Student: The target is a GNAT family N-acetyltransferase from a Gemmatimonadota bacterium.

Target sequence: MVRGAVRLEYKMTITIREAKKADIAAVLSMQEDLTSEGAIWGYGPDSAEVWNDRNLDWLFLAIDGCEPVGFIYSEERPYRGECVFPEGSRILEIIELYVRPESRHSGTGWQLVKTVQSKAKAAGFSHMRLYSAAKRFDDILAFYRDCGFTPWYLEMVKPIETE

Starting binder sequence: SRADREGRTDEERERDRKYNRNLREMIEEVREALKKGAKSNARISLHDGLVLLIQYRFEGAIIDDDVVEALERLQRRF

In silico complex, binder last:
């Protein structure tokens, strides 16, 4: 239905692109929004200066029109004998993936992950990994499984109720 | 040391040395990330190190007490 003057059948056209230095302000703003959501145990934003030393080749933005609506940032991690990886694996770790709530059911997160995966493959990485402390665990697990990730381990807790 | 290496092969001692070195490197990664205000990196590197500690011990490796203490101390900050 139409709200306001005209109802349009709005199809979100999300573009994924590499970030430039000018984009860091938007990334910091999204980290603040993520902090305010309270969606991740122990999450806090990085200091702005951290981006001075990070490799922006592994920072991608999701853009809806002219608006940044998400990002993914990754770093290579040394293989240290993790049992789930073959010896000598080149491993890319997703440090952060964020999509604004308004864009979360449009495939934006998948597009971000696929973009990084394609670049990682071309660069000779054999595996991707991540760690998540998301409070909405089932949703986040389903998302990453749909992206092709397999969980390695899981810690679960249960309060014991008294009557 | 006498308690932690008695009866072990040269291969096991070298493995343990490498594992302890790996964990010390990860501890420094966490500390450096915290100094820089890179909270994402710090949390992720600490978690990765704790998982490795668990795996290494499951393999039977002897991990230095100061390494374990350092990881536990860092964990309490999160």
């Amino acid at each position: 239905m139409v709200r306001g003057a005209v109802r349009l059948e709005y199809k979100m056209t999300i573009t994924i692109r590499e970030a430039k230095k000018a984009d860091i302000a938007a990334v910091l703003s999204m980290q603040e929004d993520l902090t305010s959501e309270g969606a991740i145990w122990g999450y806090g934003p990085d200091s702005a200066e951290v981006w001075n030393d990070r490799n922006l080749d592994w920072l991608f933005l999701a853009i809806d029109g002219c608006e940044p609506v998400g990002f993914i940032y990754s770093e290579e991690r040394p293989y240290r004998g993790e049992c789930v990886f073959p010896e000598g694996s080149r491993i890319l770790e997703i440090i952060e993936l964020y999509v604004r709530p308004e864009s979360r059911h449009s495939g934006t997160g998948w597009q971000l992950v696929k973009t990084v995966q394609s670049k990682a493959k071309a660069a000779g990485f054999s595996h991707m990994r991540l760690y998540s402390a998301a409070k909405r665990f089932d949703d986040i697990l389903a998302f990453y499984r749909d992206c092709g990730f397999t969980p390695w381990y899981l810690e679960m807790v249960k309060p014991i109720e008294t009557e | 040391s006498r308690a932690d290496r008695e009866g072990r092969t040269d291969e096991e001692r070298e493995r343990d040395r490498k594992y302890n070195r790996n964990l010390r490197e990860m501890i420094e990664e966490v500390r450096e990330a915290l100094k820089k205000g890179a909270k994402s990196n710090a949390r992720i590197s600490l978690h990765d190190g704790l998982v490795l500690l668990i795996q290494y011990r499951f393999e039977g490796a002897i991990i230095d007490d100061d390494v374990v203490e350092a990881l536990e101390r860092l964990q309490r900050r999160f």

How does this 78-residue minibinder sit?

Tutor: Every structure and outcome here is a computed prediction, with nothing measured experimentally. The binder's third helix lies across the target's strands and neighbouring loops. Along it, N41 hydrogen-bonds to target R54 and E75, I44 rests against target E93, I95 and Y131, and D48 forms salt bridges with target R77 and R129. Further on, binder V51 meets target W152 and Y153, while binder Q55 and Y56 hydrogen-bond to the backbone of the target's R80 loop. The binder's second helix also contacts that arginine.

Student: What does S40N do, near the start of the third helix?

Tutor: It is predicted to strengthen binding. Serine hydrogen-bonds to target D46, whereas asparagine lies against target Y43 and bonds to the backbone of G44. Binder K36 also gains a salt bridge with target D53, though some other contacts lapse. The longer amide may suit this target loop better. This becomes the working design.

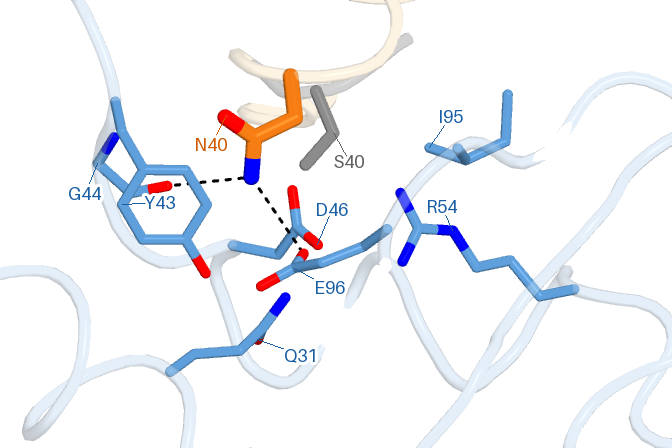
S40N near target Y43, G44 and D46, with the old side chain gray, the new one orange and target residues blue. The close-ups each come from a single predicted structure, whose polar contacts are dashed; the text follows the consensus of the predictions, so the two can differ.

Student: And Q55F, further along that helix?

Tutor: That ranks worse, so glutamine stays. Its amide hydrogen-bonds to the backbone of target G81 and C83. Phenylalanine touches target C83 and W152 but cannot make those bonds, and the added packing apparently fails to compensate.

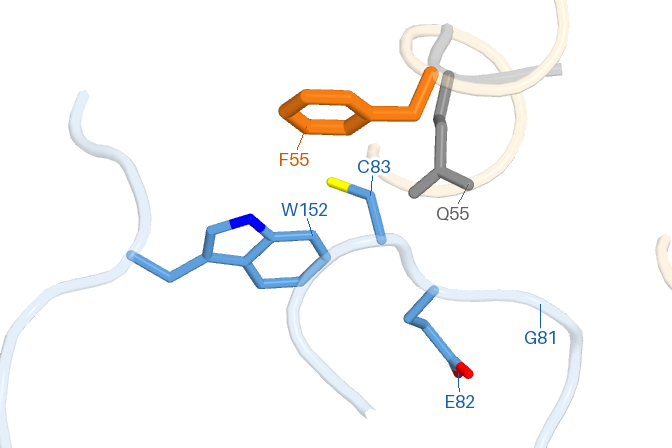
Q55F beside target G81, E82, C83 and W152.

Student: What about N40G?

Tutor: The design is inferior by the score. Glycine bonds through its backbone to target D46, but the contacts with target Y43 and G44 go, as does binder K36's salt bridge. Serine also bonds to D46 and also trails asparagine, which suggests the Y43 and G44 arrangement is preferable. N40 remains.

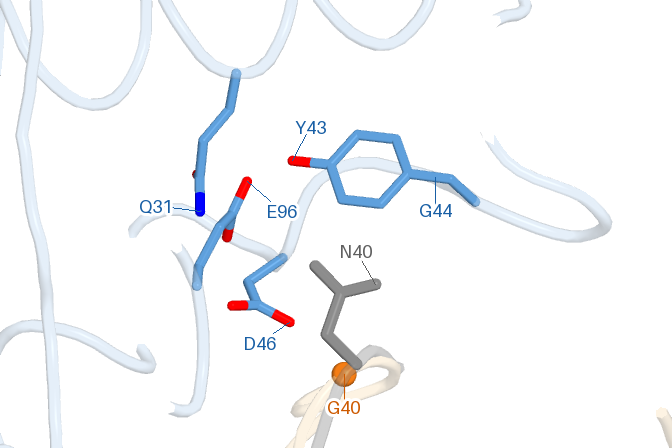
N40G near target Y43, G44 and D46.

Student: How does Y56E fare?

Tutor: It is predicted to weaken binding. Tyrosine hydrogen-bonds to the backbone of target R80, while glutamate finds no lasting partner, despite the arginine's opposite charge. Contacts elsewhere shift both ways, but the shorter reach and lost bond are a plausible cause. Y56 is kept.

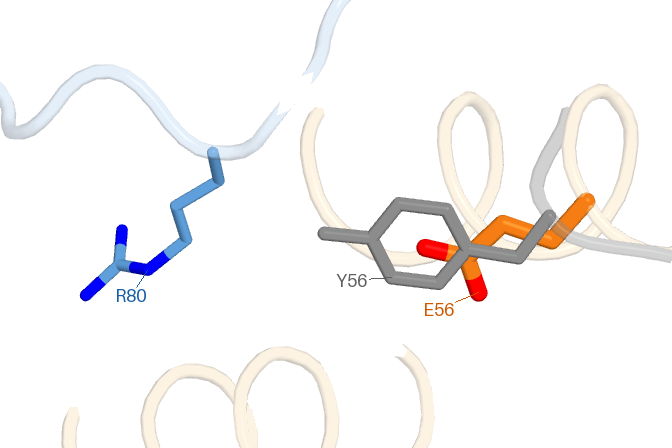
Y56E beside target R80.

Student: And N22I, in the second helix?

Tutor: The ranking is about the same. Either side chain leans on target R80, and binder E25 loses its salt bridge to that arginine. A more hydrophobic residue brings no evident gain, so N22 stays.

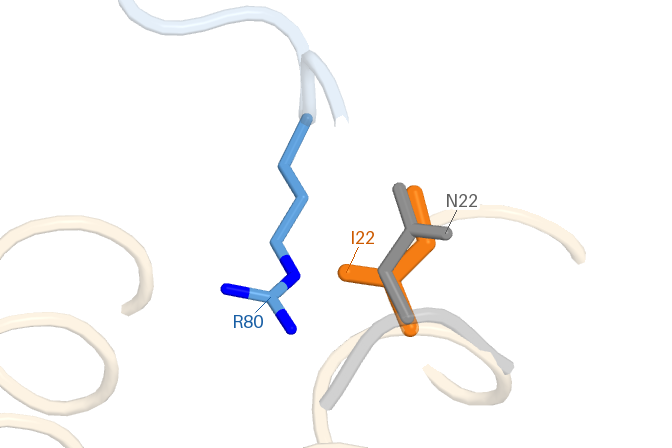
N22I beside target R80.

Student: What happens with I44W, back in the third helix?

Tutor: It ranks worse. In the working design, isoleucine sits against target I95, and tryptophan contacts target Y131 instead. Binder D48 gains a hydrogen bond to Y131 but also comes near the like-charged target E82. The large ring probably fits less well than the compact branched chain, which is retained.

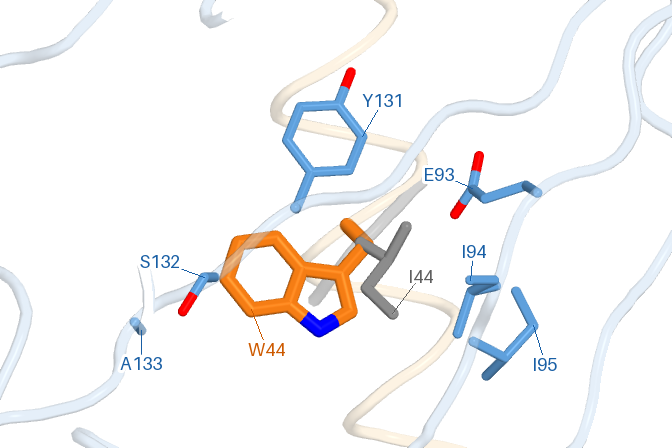
I44W among target E93, I95 and Y131.

Student: And I44E at the same spot?

Tutor: That is far inferior by the score. Glutamate still touches target I95, but puts a negative charge near target E93. Repulsion and the cost of partly burying a charge likely both contribute. I44 stays.

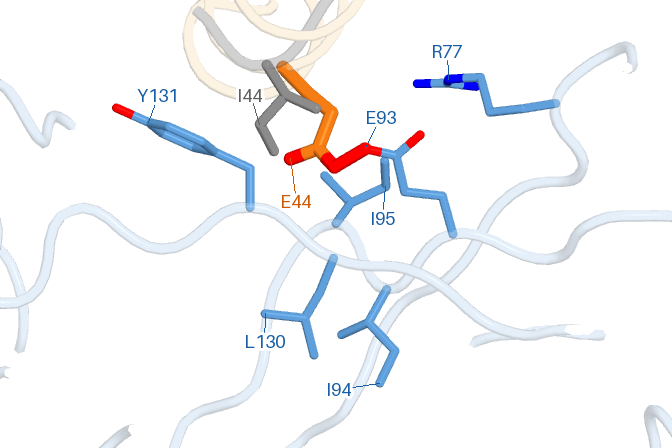
I44E near target E93, I95 and Y131.

Student: What about its neighbour, with R43F?

Tutor: Predicted binding is essentially unchanged. Arginine lies against target G42, whereas phenylalanine lies against target Y131, and binder N40 loses its bond to target G44. These changes may offset one another, and the working design keeps R43.

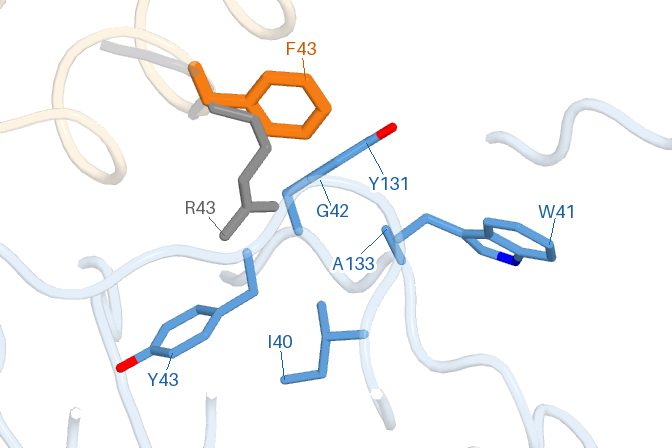
R43F near target G42, Y43 and Y131.

Student: How does N41L turn out?

Tutor: It is superior by the score. Asparagine hydrogen-bonds to target R54 and E75, while leucine packs against E75 and I95. Hydrogen bonds also appear from binder R43 to the target G42 backbone and from binder S45 to target R77. Polar groups can bond to water just as readily, so covering the nonpolar I95 may be worth more than asparagine's bonds. L41 joins the working design.

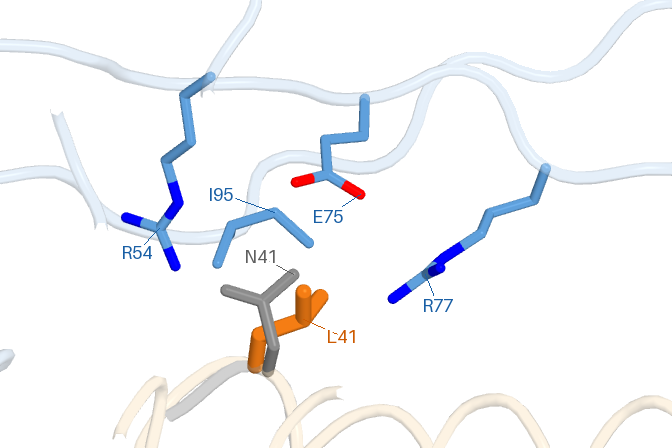
N41L among target R54, E75, R77 and I95.

Student: And E28Q, in the second helix?

Tutor: It ranks about level. Neither residue makes a lasting contact with the target, which fits the lack of effect from removing the charge. E28 stays.

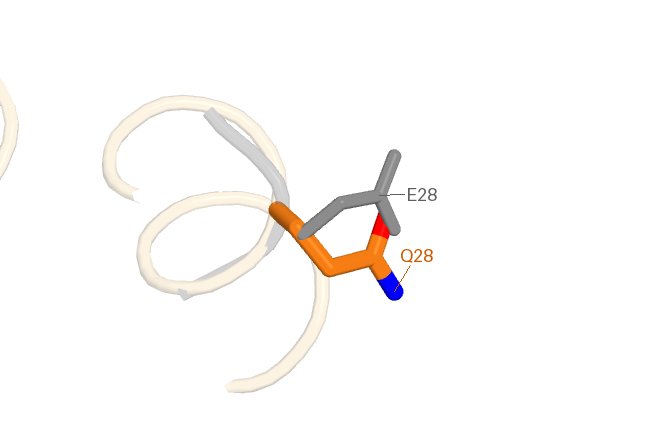
E28Q, with no target residue close enough to be drawn.

Student: What if G37Y and L41M come together?

Tutor: The pair is predicted to weaken binding greatly. Glycine, in the loop before the third helix, grazes target D46, S47 and V50, while tyrosine only brushes S47. Methionine keeps leucine's contact with target I95 but loses the one with E75. The loop may need glycine's flexibility, or methionine may fit less snugly, but the effects cannot be separated. Neither replacement is kept.

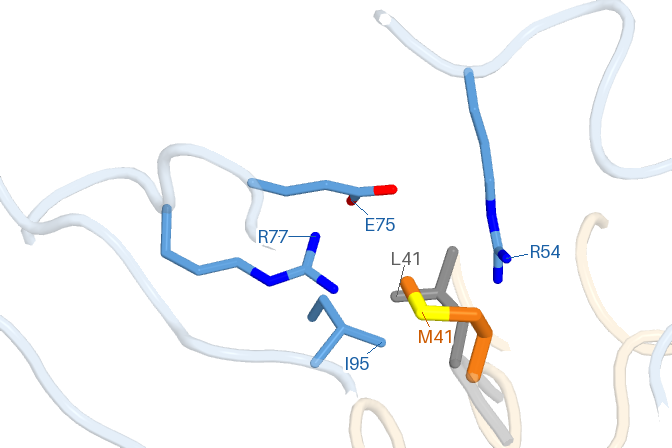
L41M, one replacement of the pair, near target R54, E75, R77 and I95.

Student: And E29P with L41E?

Tutor: That design ranks worse. Proline removes the salt bridge from binder E29 to target R80 and could disturb the second helix. Glutamate at 41 pairs with target R54, but gives up leucine's packing and sits near the like-charged E75. Binder H47 also loses its bond to target Y153. Either replacement could be responsible, and both are dropped.

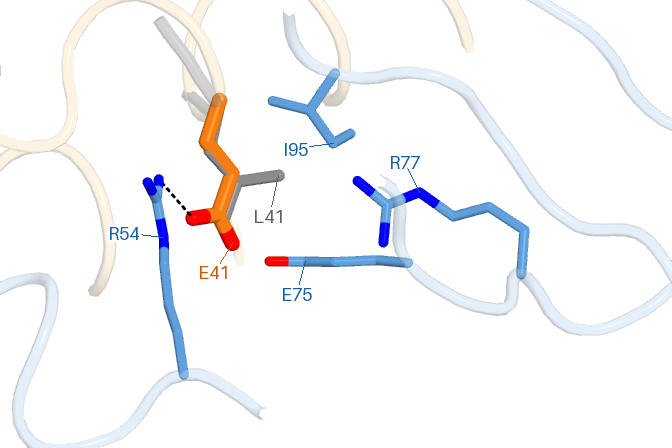
L41E, one replacement of the pair, near target R54, E75, R77 and I95.

Student: What does V51I do?

Tutor: It leaves predicted binding about where it is. Both side chains rest on target W152 and Y153, so this aromatic surface seems to tolerate the extra carbon without rewarding it. V51 remains.

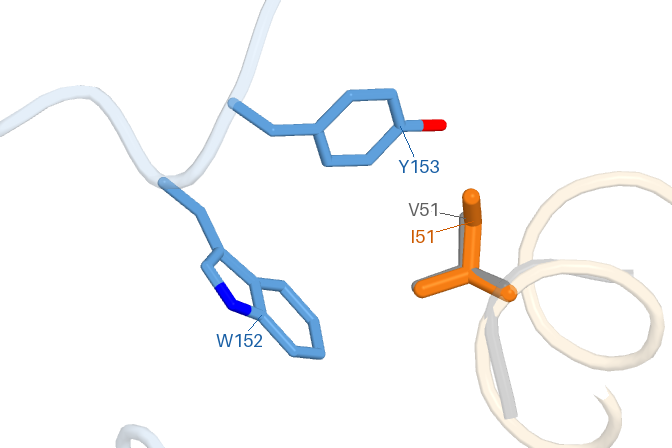
V51I against target W152 and Y153.

Student: How about D48N together with F58S?

Tutor: They rank better, and both enter the working design. Aspartate forms a salt bridge with target R129 but lies close to the negative E93. Neutral asparagine hydrogen-bonds to both, although binder H47 loses its contacts with target Y153. Position 58, later in the third helix, has no lasting target contact with either residue. Relief of repulsion is a reasonable inference, but no design tests either replacement alone.

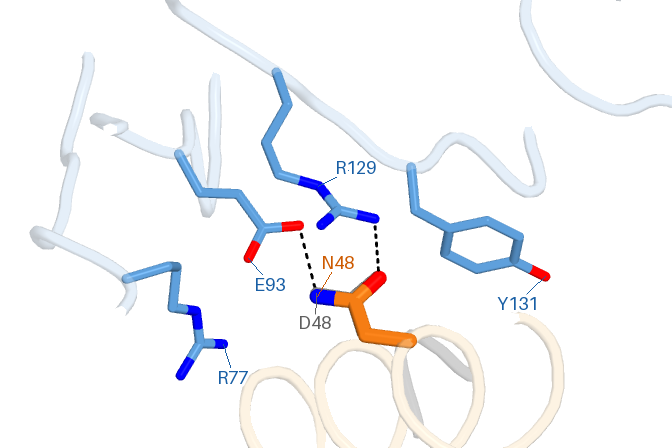
D48N, one replacement of the pair, among target R77, E93, R129 and Y131.

Student: And A38F, in the binder's loop?

Tutor: It is far inferior by the score, so alanine stays. Both residues touch target V50, and the contacts do not explain the drop. Too little room for the ring is one possibility.

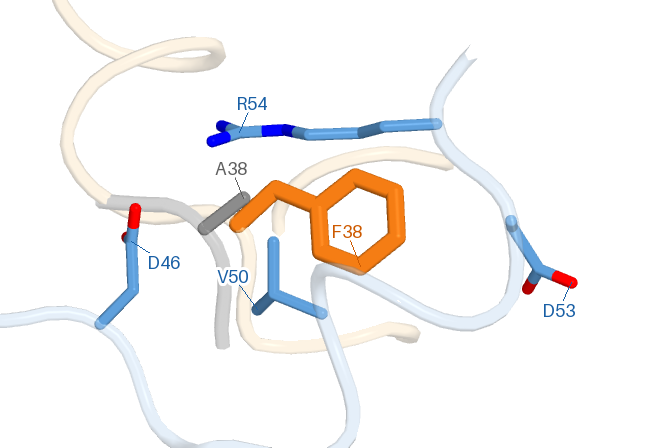
A38F near target D46, V50, D53 and R54.

Student: Which design is best overall?

Tutor: The one carrying S40N, N41L, D48N and F58S. It ranks far better than the start, and its interface is predicted with confidence.

Final binder sequence: SRADREGRTDEERERDRKYNRNLREMIEEVREALKKGAKNLARISLHNGLVLLIQYRSEGAIIDDDVVEALERLQRRF

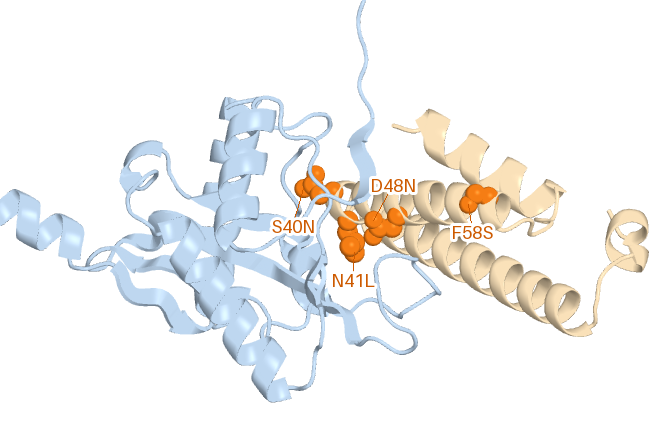
The whole final complex, with the target pale blue, the binder pale orange and side chains that differ from the start as orange spheres.

Student: So what does this target want from a binder?

Tutor: The predictions favor an interface carried by the third helix, with compact hydrophobic residues, L41 and I44, over target I95. They favor amides at binder 40, for target Y43 and G44, and at 55, for the backbone of target G81 and C83. Binder Y56 supplies a further bond to the target R80 backbone, and valine or isoleucine at 51 suits target W152 and Y153. Asparagine at 48 appears to suit the mixed charges of target E93 and R129, though that evidence comes from a pair of replacements.

The predictions disfavor glutamate at binder 44 or 56, glycine at 40, and large rings at 38, 44 or 55. Tyrosine at 37, proline at 29 and methionine or glutamate at 41 are suspect, but appear only in pairs. Binder positions 22, 28 and 43 tolerate the replacements tried without predicted benefit.